# Exploring a minibinder against Tail terminator

The target is Tail terminator.

Target sequence: MMTIEDIKDMLYKKATAVFPGMPTYKDKHPTYKKKHVPERIVVNVLGMTNTPWSKGYANVNIFVPYDPNVNYPAPNSARLNEIQKIAEKAFFKGYFEYEGHKGTYTIDELSTEEDPETDSYFVNVRLFFKVANFKLR

Starting minibinder sequence: NLLDVYARLEVKPEQDFANLSKAGEALAAAEKAGKDAKAPFAEEVKKHDDFNDTFDKGDALSKDPEYIRLKAQS

Predicted complex (target, then binder):
């Protein structure tokens, strides 16, 4: 059966493929010094219910440092817009097979949120996923 | 247990399991065609939609009183 950690691993691999070269983490990214915050991705899973008809929500959060061209904490709107367009296309209606299990996800909601602790905004890709979590034979 | 009941029921709710089996066959054919043609996003959307249709029918069946009664008798 797929676990919450297996869903994270599946989404980790998908996010890495969609944004090659962007560091991807499960649950938490590393601590950064303020002047050296990179673009990065954090995936998490909010929970999973009903086995074998398992359902749940997950997040793919894609972080972008503040606009470097201004002297105040402003979003890098051009980059955030580019990232959202890529993510919307890539996660629109996903189908996966992972360690013998089949499932899907779809975008439940897209938003842009500020993380002032890391001088960043992020695109939140909220996914609703379904997994046929039957025992394999 | 529920998983054992689903294994026995793989035949009985024939439309739902037939849809799942048919989706698997269609996915295999679509993968081959996608390697030989163009529009890989359309293939994934079709796989997504076919899976969800089957999943939703199976999930609804698992909550059907007739199914639940059969499970309790097994």
């Amino acid at each position: 059966m797929m676990t919450i950690e297996d869903i994270k691993d599946m989404l980790y691999k998908k996010a890495t493929a969609v944004f090659p070269g962007m560091p991807t983490y499960k649950d938490k990214h590393p601590t950064y010094k303020k002047k050296h915050v990179p673009e990065r991705i954090v995936v998490n899973v909010l929970g999973m219910t009903n086995t074998p008809w398992s359902k749940g929500y997950a997040n793919v959060n894609i972080f972008v440092p503040y606009d470097p061209n201004v002297n105040y904490p402003a979003p890098n709107s051009a980059r955030l817009n580019e990232i959202q367009k890529i993510a919307e296309k890539a996660f629109f209606k996903g189908y996966f097979e992972y360690e013998g299990h089949k499932g899907t996800y779809t975008i439940d909601e897209l938003s842009t949120e500020e993380d002032p602790e890391t001088d960043s905004y992020f695109v939140n890709v909220r996914l609703f996923f379904k997994v046929a979590n039957f025992k394999l034979r | 247990n529920l998983l054992d009941v689903y294994a026995r029921l793989e035949v009985k709710p024939e439309q739902d399991f037939a849809n799942l089996s048919k989706a698997g066959e269609a996915l295999a054919a679509a993968e081959k065609a996608g390697k030989d043609a163009k529009a890989p996003f359309a293939e994934e959307v079709k796989k997504h939609d076919d899976f969800n249709d089957t999943f939703d029918k199976g999930d609804a069946l698992s909550k059907d009183p007739e199914y639940i009664r059969l499970k309790a008798q097994s």

All structures and outcomes here are computed: a model's assessment of the interface, rather than an experiment, decides each verdict.

## Trial 1: F55L

What happens when F55, in the binder's second helix, becomes leucine?

Prediction: Predicted binding is weaker than for the starting design, which remains the parent. F55 rests against target W53, K55, K130 and V131, while the mutant has no reliable placement. Leucine is still hydrophobic, but probably cannot match a flat ring in covering the tryptophan and the lysines' carbon chains.

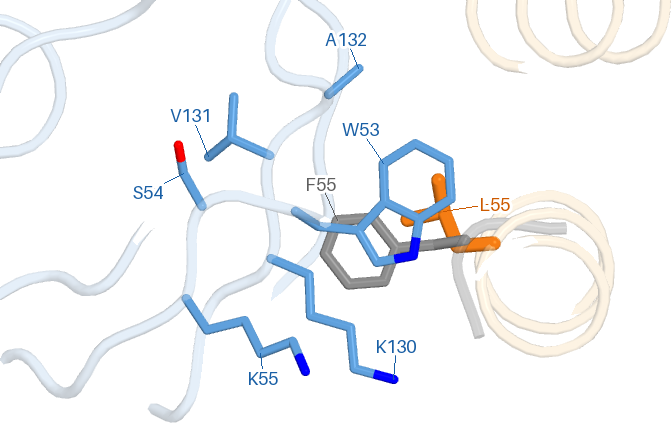
F55L beside target W53, K55, K130 and V131, with the old side chain gray, the new one orange and target residues blue. In every panel, a dashed line is a polar contact in that particular model; the discussion ignores those that don't recur across predictions.

## Trial 2: F55N and G58S

How does the binder fare with two polar substitutions in helix 2, F55N and G58S?

Prediction: The pair is predicted to be damaging and is dropped. Asparagine removes the ring at binder position 55, and serine adds a side chain where G58 only grazes target W53. Lost aromatic packing would agree with trial 1, but the binding mode is uncertain and either mutation could contribute.

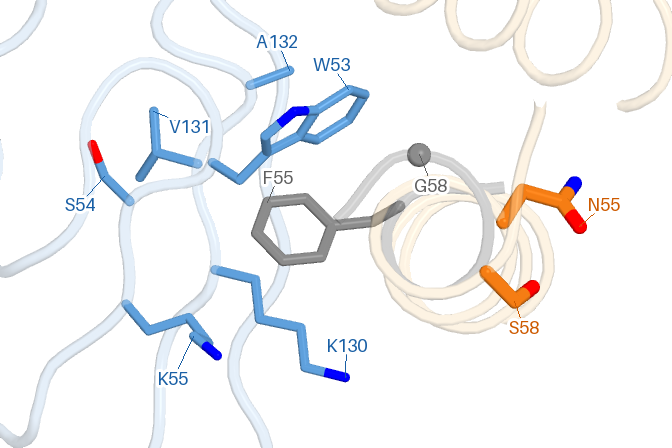
F55N and G58S with target W53, K55, K130 and V131.

## Trial 3: F51N

What does asparagine do in place of another helix 2 phenylalanine, F51?

Prediction: Predicted binding is reduced, so F51 stays. In the parent it lies across target Y95, K102, G103, T104, K130 and A132. The mutant cannot be placed with confidence, and a small amide that prefers water seems a poor cover for so broad a patch of strands.

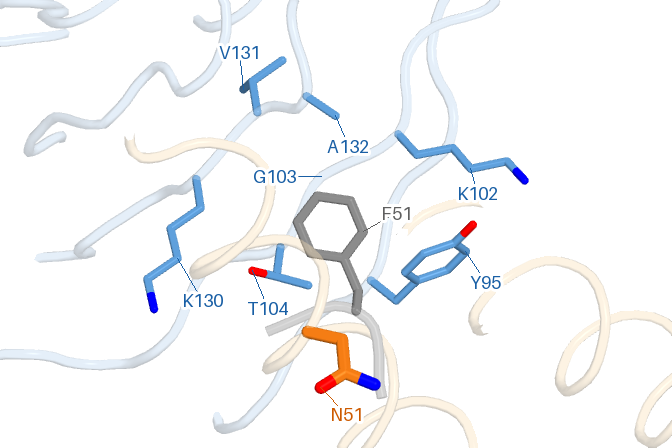
F51N with target Y95, K102, G103, T104 and A132.

## Trial 4: F51Y

What if binder position 51 keeps its ring and gains a hydroxyl, through F51Y?

Prediction: This mutant is inferior by the score and is set aside. Its contacts are uncertain, but aromatic character alone appears insufficient. The hydroxyl may crowd the target surface around G103 and T104, or be buried without a hydrogen-bond partner.

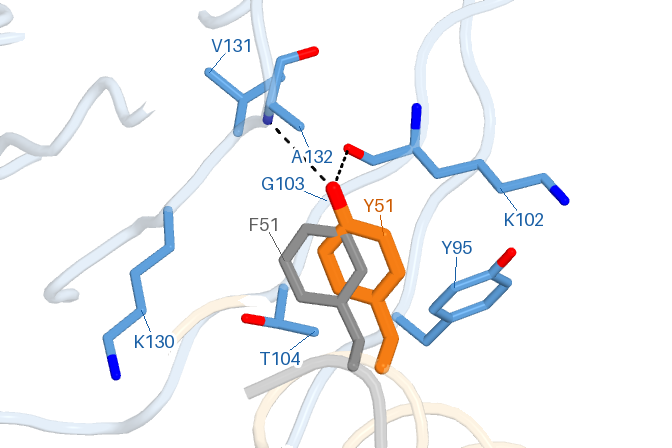
F51Y with target Y95, K102, G103, T104 and A132.

## Trial 5: H48Q and G58V

What follows from combining H48Q and G58V in helix 2?

Prediction: Predicted binding is weaker, and neither mutation is kept. Binder H48 sits against target K93, G94 and T104, a fit that flexible glutamine may not reproduce. Valine adds bulk near target W53. With two changes and no dependable model of the complex, the cause stays open.

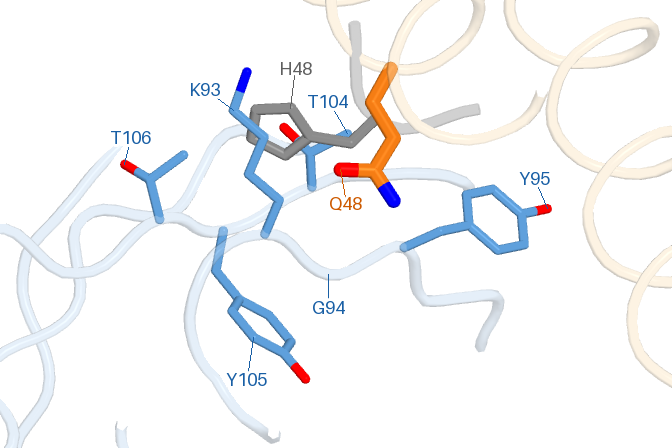
H48Q with target K93, G94 and T104.

## Trial 6: A37S and N52V

How does the design respond to A37S in a loop together with N52V in helix 2?

Prediction: The pair is predicted to be advantageous, and this design becomes the parent. Binder position 37 has no consistent target contact before or after. Valine cannot make the hydrogen bond that N52 forms with target T104, and only brushes T104 and K130.

The binder also shifts, engaging helix 1: its P13 meets target F134, E14 forms a salt bridge with target K102, and F17 meets target Y95. In exchange, binder E44 loses its hydrogen bond to the target Y95 backbone, K47 leaves Y95, and H48 stops packing against target G94. The new placement may explain the gain, though this trial cannot credit either mutation alone.

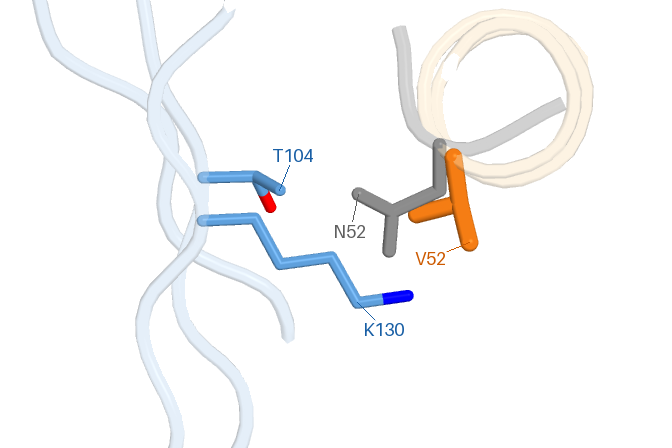
N52V with target T104 and K130.

## Trial 7: L61M and I68V

What comes of two conservative swaps, L61M in helix 2 and I68V in helix 3?

Prediction: Predicted binding is greatly reduced, and the parent stands. Binder L61 only skims target F134, I68 has no steady contact, and the mutant's placement is unclear. The contacts do not explain so large a loss; packing between the binder's own helices may be disturbed.

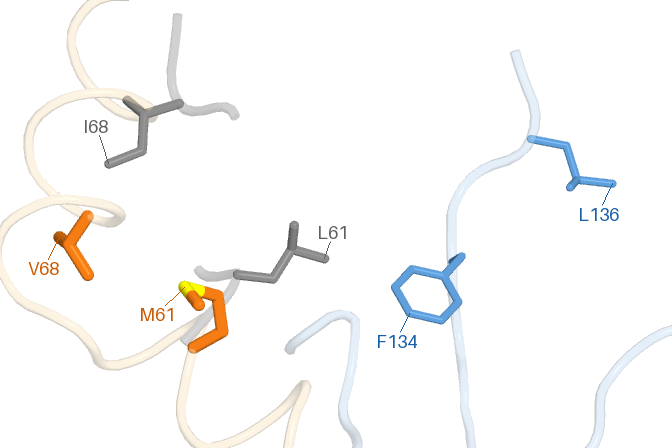
L61M and I68V with target F134 and L136.

## Trial 8: F17S and E44A

What is the effect of shortening two side chains, with F17S in helix 1 and E44A in helix 2?

Prediction: The combination is predicted to be damaging and is discarded. In the parent, F17 nestles against target Y95, F96, E97 and K102, whereas E44 makes only glancing contact with target K93 and Y95. Losing the ring is the likelier cause, but the mutations are not separated and the new contacts are unresolved.

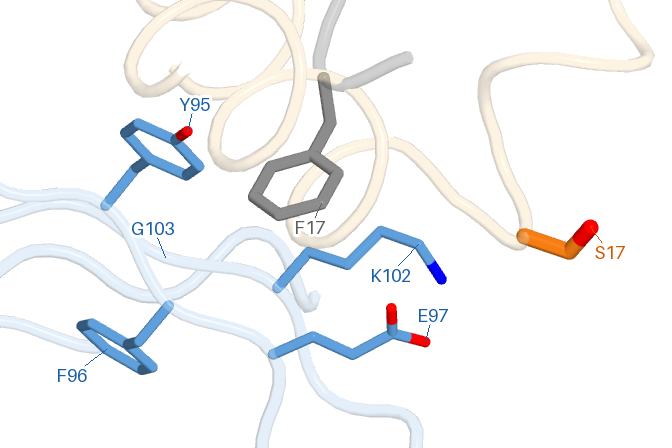
F17S with target Y95, F96, E97 and K102.

## Trial 9: F51N

How does F51N fare now that the binder has shifted?

Prediction: Predicted binding is far weaker, so F51 is retained. Its ring covers target K102, G103, T104 and A132 in this parent, and asparagine again yields no trustworthy complex. This patch appears to favor a nonpolar ring in both placements.

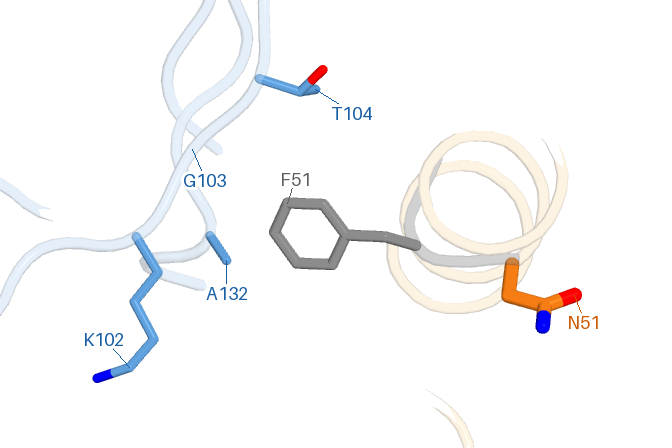
F51N with target K102, G103, T104 and A132.

## Trial 10: F17M

What happens if methionine replaces F17 in helix 1?

Prediction: The mutant is inferior by the score and is not adopted. Its position on the target is uncertain. Methionine is hydrophobic but flexible, and presumably lacks the flat face that phenylalanine offers to target Y95, F96, E97 and K102.

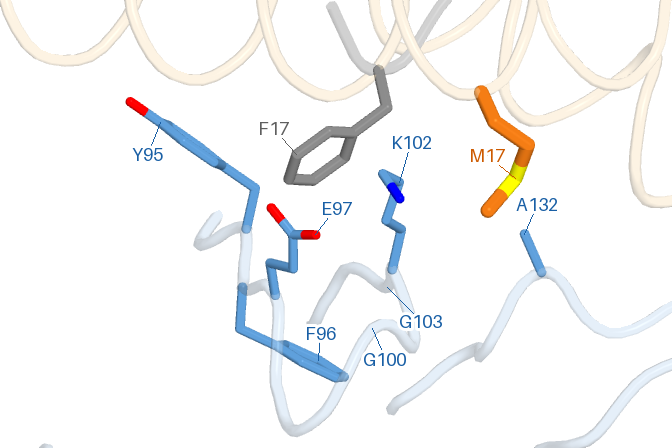
F17M with target Y95, F96, E97 and K102.

## Trial 11: F17W and Y67F

What about exchanging aromatics, with F17W in helix 1 and Y67F in helix 3?

Prediction: Together they are predicted to be severely damaging, and both are dropped. Tryptophan may be too large for the site by target Y95 and F96, while Y67F removes the hydroxyl that can hydrogen-bond to the target F134 backbone. No clear binding mode emerges, and either change could be responsible.

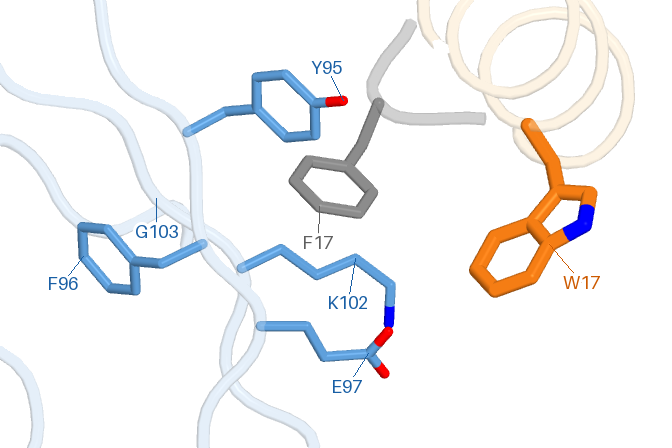
F17W with target Y95, F96, E97 and K102.

## Trial 12: S21L and K71F

How do two hydrophobic substitutions, S21L in helix 1 and K71F in helix 3, affect the design?

Prediction: Predicted binding is sharply reduced, leaving the parent in place. Binder S21 lightly touches target Y95, as K71 does target L136. Bulky nonpolar groups may not fit these margins, although without a reliable mutant structure that remains a guess.

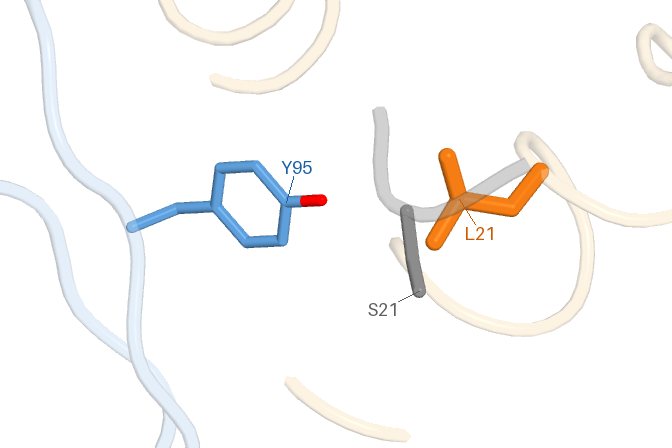
S21L with target Y95.

## Trial 13: S37A and K63Q

What results from reverting the loop with S37A while making K63Q in helix 2?

Prediction: This design is far inferior by the score and is not carried forward. Neither binder residue steadily contacts the target in the parent, and the mutant has no settled placement, so the contacts offer no explanation.

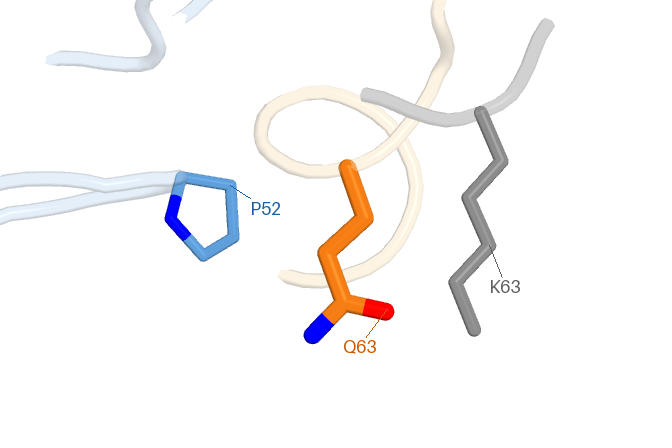
K63Q with target P52.

## Trial 14: K63Q

What does K63Q do by itself?

Prediction: Predicted binding is improved, giving a new parent. Neither lysine nor glutamine holds a target contact here. Elsewhere, binder L2 gains packing against target L136 and D56 a salt bridge to target K130, while binder F55 and D59 lose contact with target T104 and P52, respectively.

Removing a positive charge may help near this lysine-rich surface, since binder K63 lies close to target K55 in the starting design. The comparison also implicates S37A in trial 13, perhaps because serine supports the loop's shape.

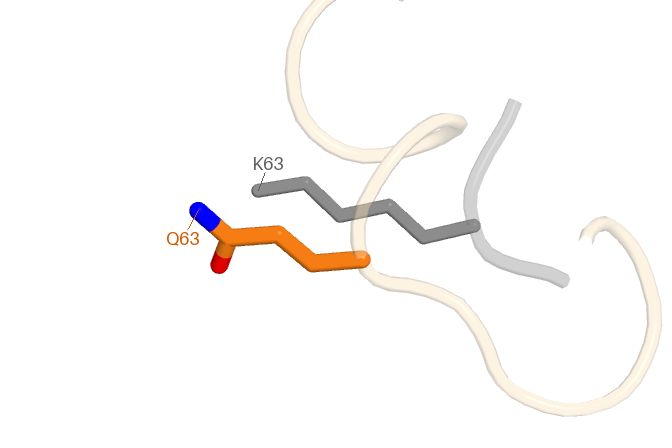
K63Q, with no target residue close enough to be drawn.

## Trial 15: F17M

With Q63 in place, how is F17M in helix 1 received?

Prediction: Predicted binding is much weaker, and F17 stays. The parent's ring still lies against target Y95, F96, E97 and K102, while the mutant's contacts cannot be assigned. As in trial 10, hydrophobicity without the ring's shape seems inadequate.

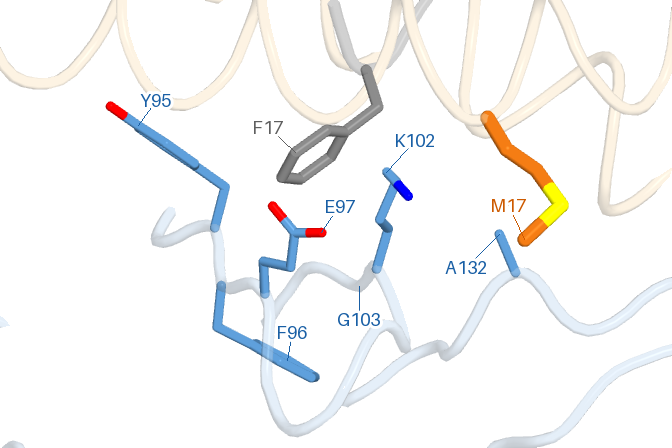
F17M with target Y95, F96, E97 and K102.

## Trial 16: F17W

And what if the binder receives F17W with no accompanying mutation?

Prediction: It is predicted to be highly damaging and is rejected. Tryptophan therefore causes a large loss even with binder Y67 intact. The complex is poorly defined, but the site by target Y95 and F96 plausibly fits a single ring better than a fused pair.

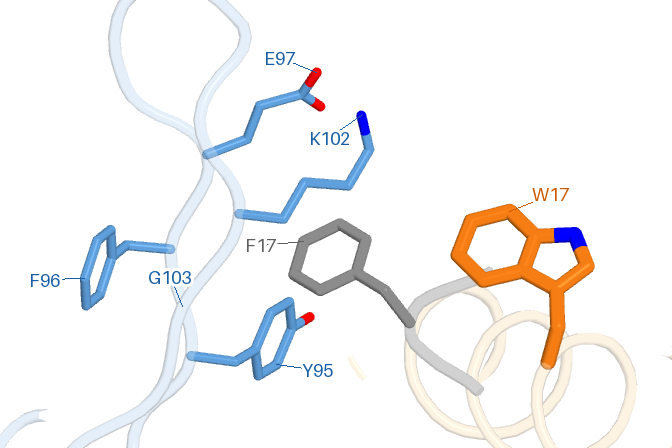
F17W with target Y95, F96, E97 and K102.

## Trial 17: D56E

What changes when D56E lengthens an acidic side chain in helix 2?

Prediction: The mutation is predicted to be tolerated, with essentially no change, and the parent keeps D56. Aspartate forms a salt bridge with target K130, whereas glutamate makes no lasting contact. The bridge apparently contributes little, as is common for ion pairs exposed to water.

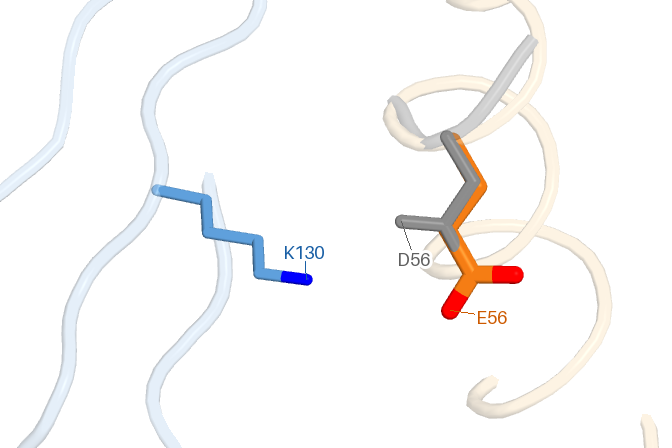
D56E with target K130.

## Trial 18: D49E

How does the same substitution play out earlier in helix 2, as D49E?

Prediction: Predicted binding is greatly reduced, so D49 remains. It forms a salt bridge with target K93 in the parent, and the mutant finds no convincing placement. Because the charge is preserved, reach and geometry probably matter here.

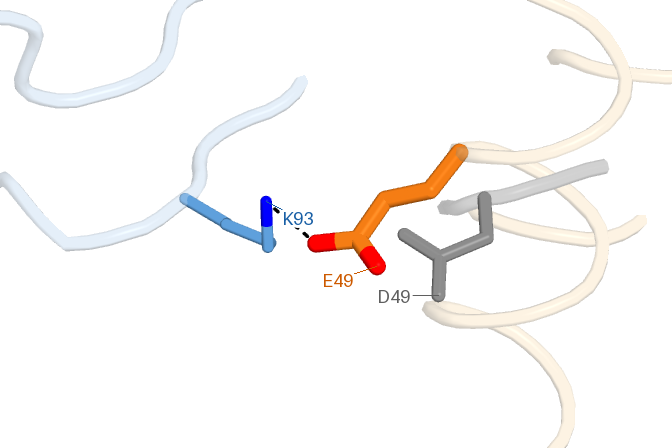
D49E with target K93.

## Trial 19: P13Q

What happens when glutamine replaces P13 in helix 1?

Prediction: Predicted binding is much stronger, and the mutation is kept. Proline contacts target F134, while glutamine reaches both F134 and W53. The binder shifts so that its Y6 and E10 also lie against target W53, with Y6 adding a hydrogen bond. Binder L2 leaves target L136, and H48 loses hydrogen bonds to target T104 and the K93 backbone.

Glutamine has a longer reach and restores the backbone NH that proline lacks, which may help helix 1 settle against the target's aromatic residues.

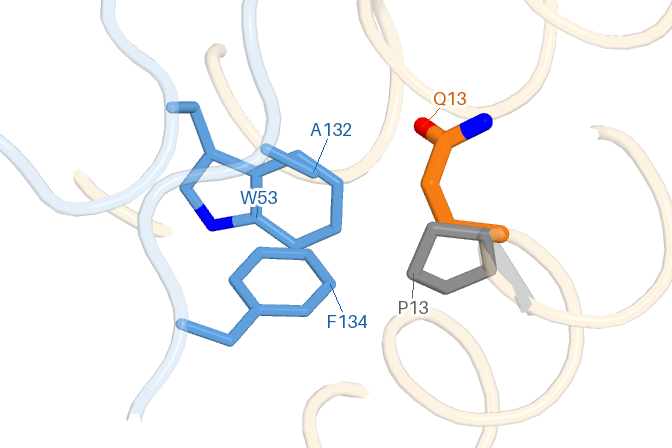
P13Q with target W53, A132 and F134.

## The resulting design

The best design carries P13Q, A37S, N52V and K63Q. It is far superior to the start by the score, and its interface is predicted with confidence.

Final sequence: NLLDVYARLEVKQEQDFANLSKAGEALAAAEKAGKDSKAPFAEEVKKHDDFVDTFDKGDALSQDPEYIRLKAQS

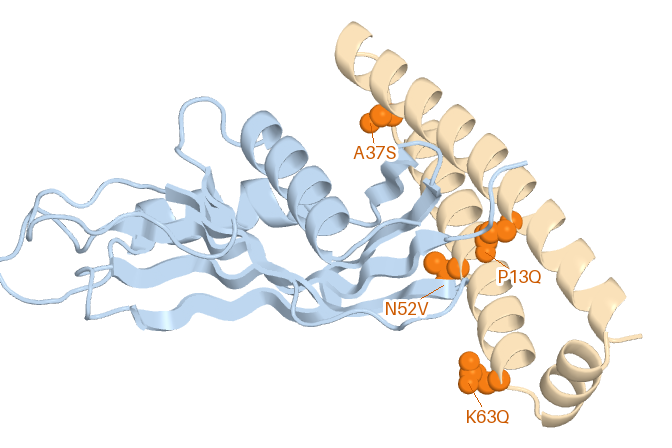
The whole final complex, with the target pale blue, the binder pale orange and side chains that differ from the start as orange spheres.

## What this target wants from a binder

The predictions favor two helices laid against the target's strands and neighboring loops. In helix 1, binder Y6, L9, E10 and Q13 gather around target W53, with E10 and Q13 also reaching F134. Glutamine is strongly preferred to proline at position 13. Binder E14 pairs with target K102, and L20 meets target Y95.

Phenylalanine is favored over every alternative tried at three binder positions: 17 against target Y95, F96, E97 and K102; 51 against G103 and T104; and 55 against W53, S54, K55, K130 and V131.

In helix 2, binder H48 hydrogen-bonds to the backbone of target G94 and Y105, while F41 and V45 cover target F92 and K93. Binder D49, D56 and D59 pair with target K93, K130 and K55, respectively. Position 49 favors the short aspartate, whereas 56 also accepts glutamate. Away from direct contact, the predictions favor serine at 37 and neutral glutamine at 63; V52 is never tested alone.

The predictions argue against replacing the three phenylalanines, even with other hydrophobic residues, or lengthening D49. Paired mutations also suggest caution about adding bulk at the margins or altering hydrophobic residues that may hold the binder's helices together.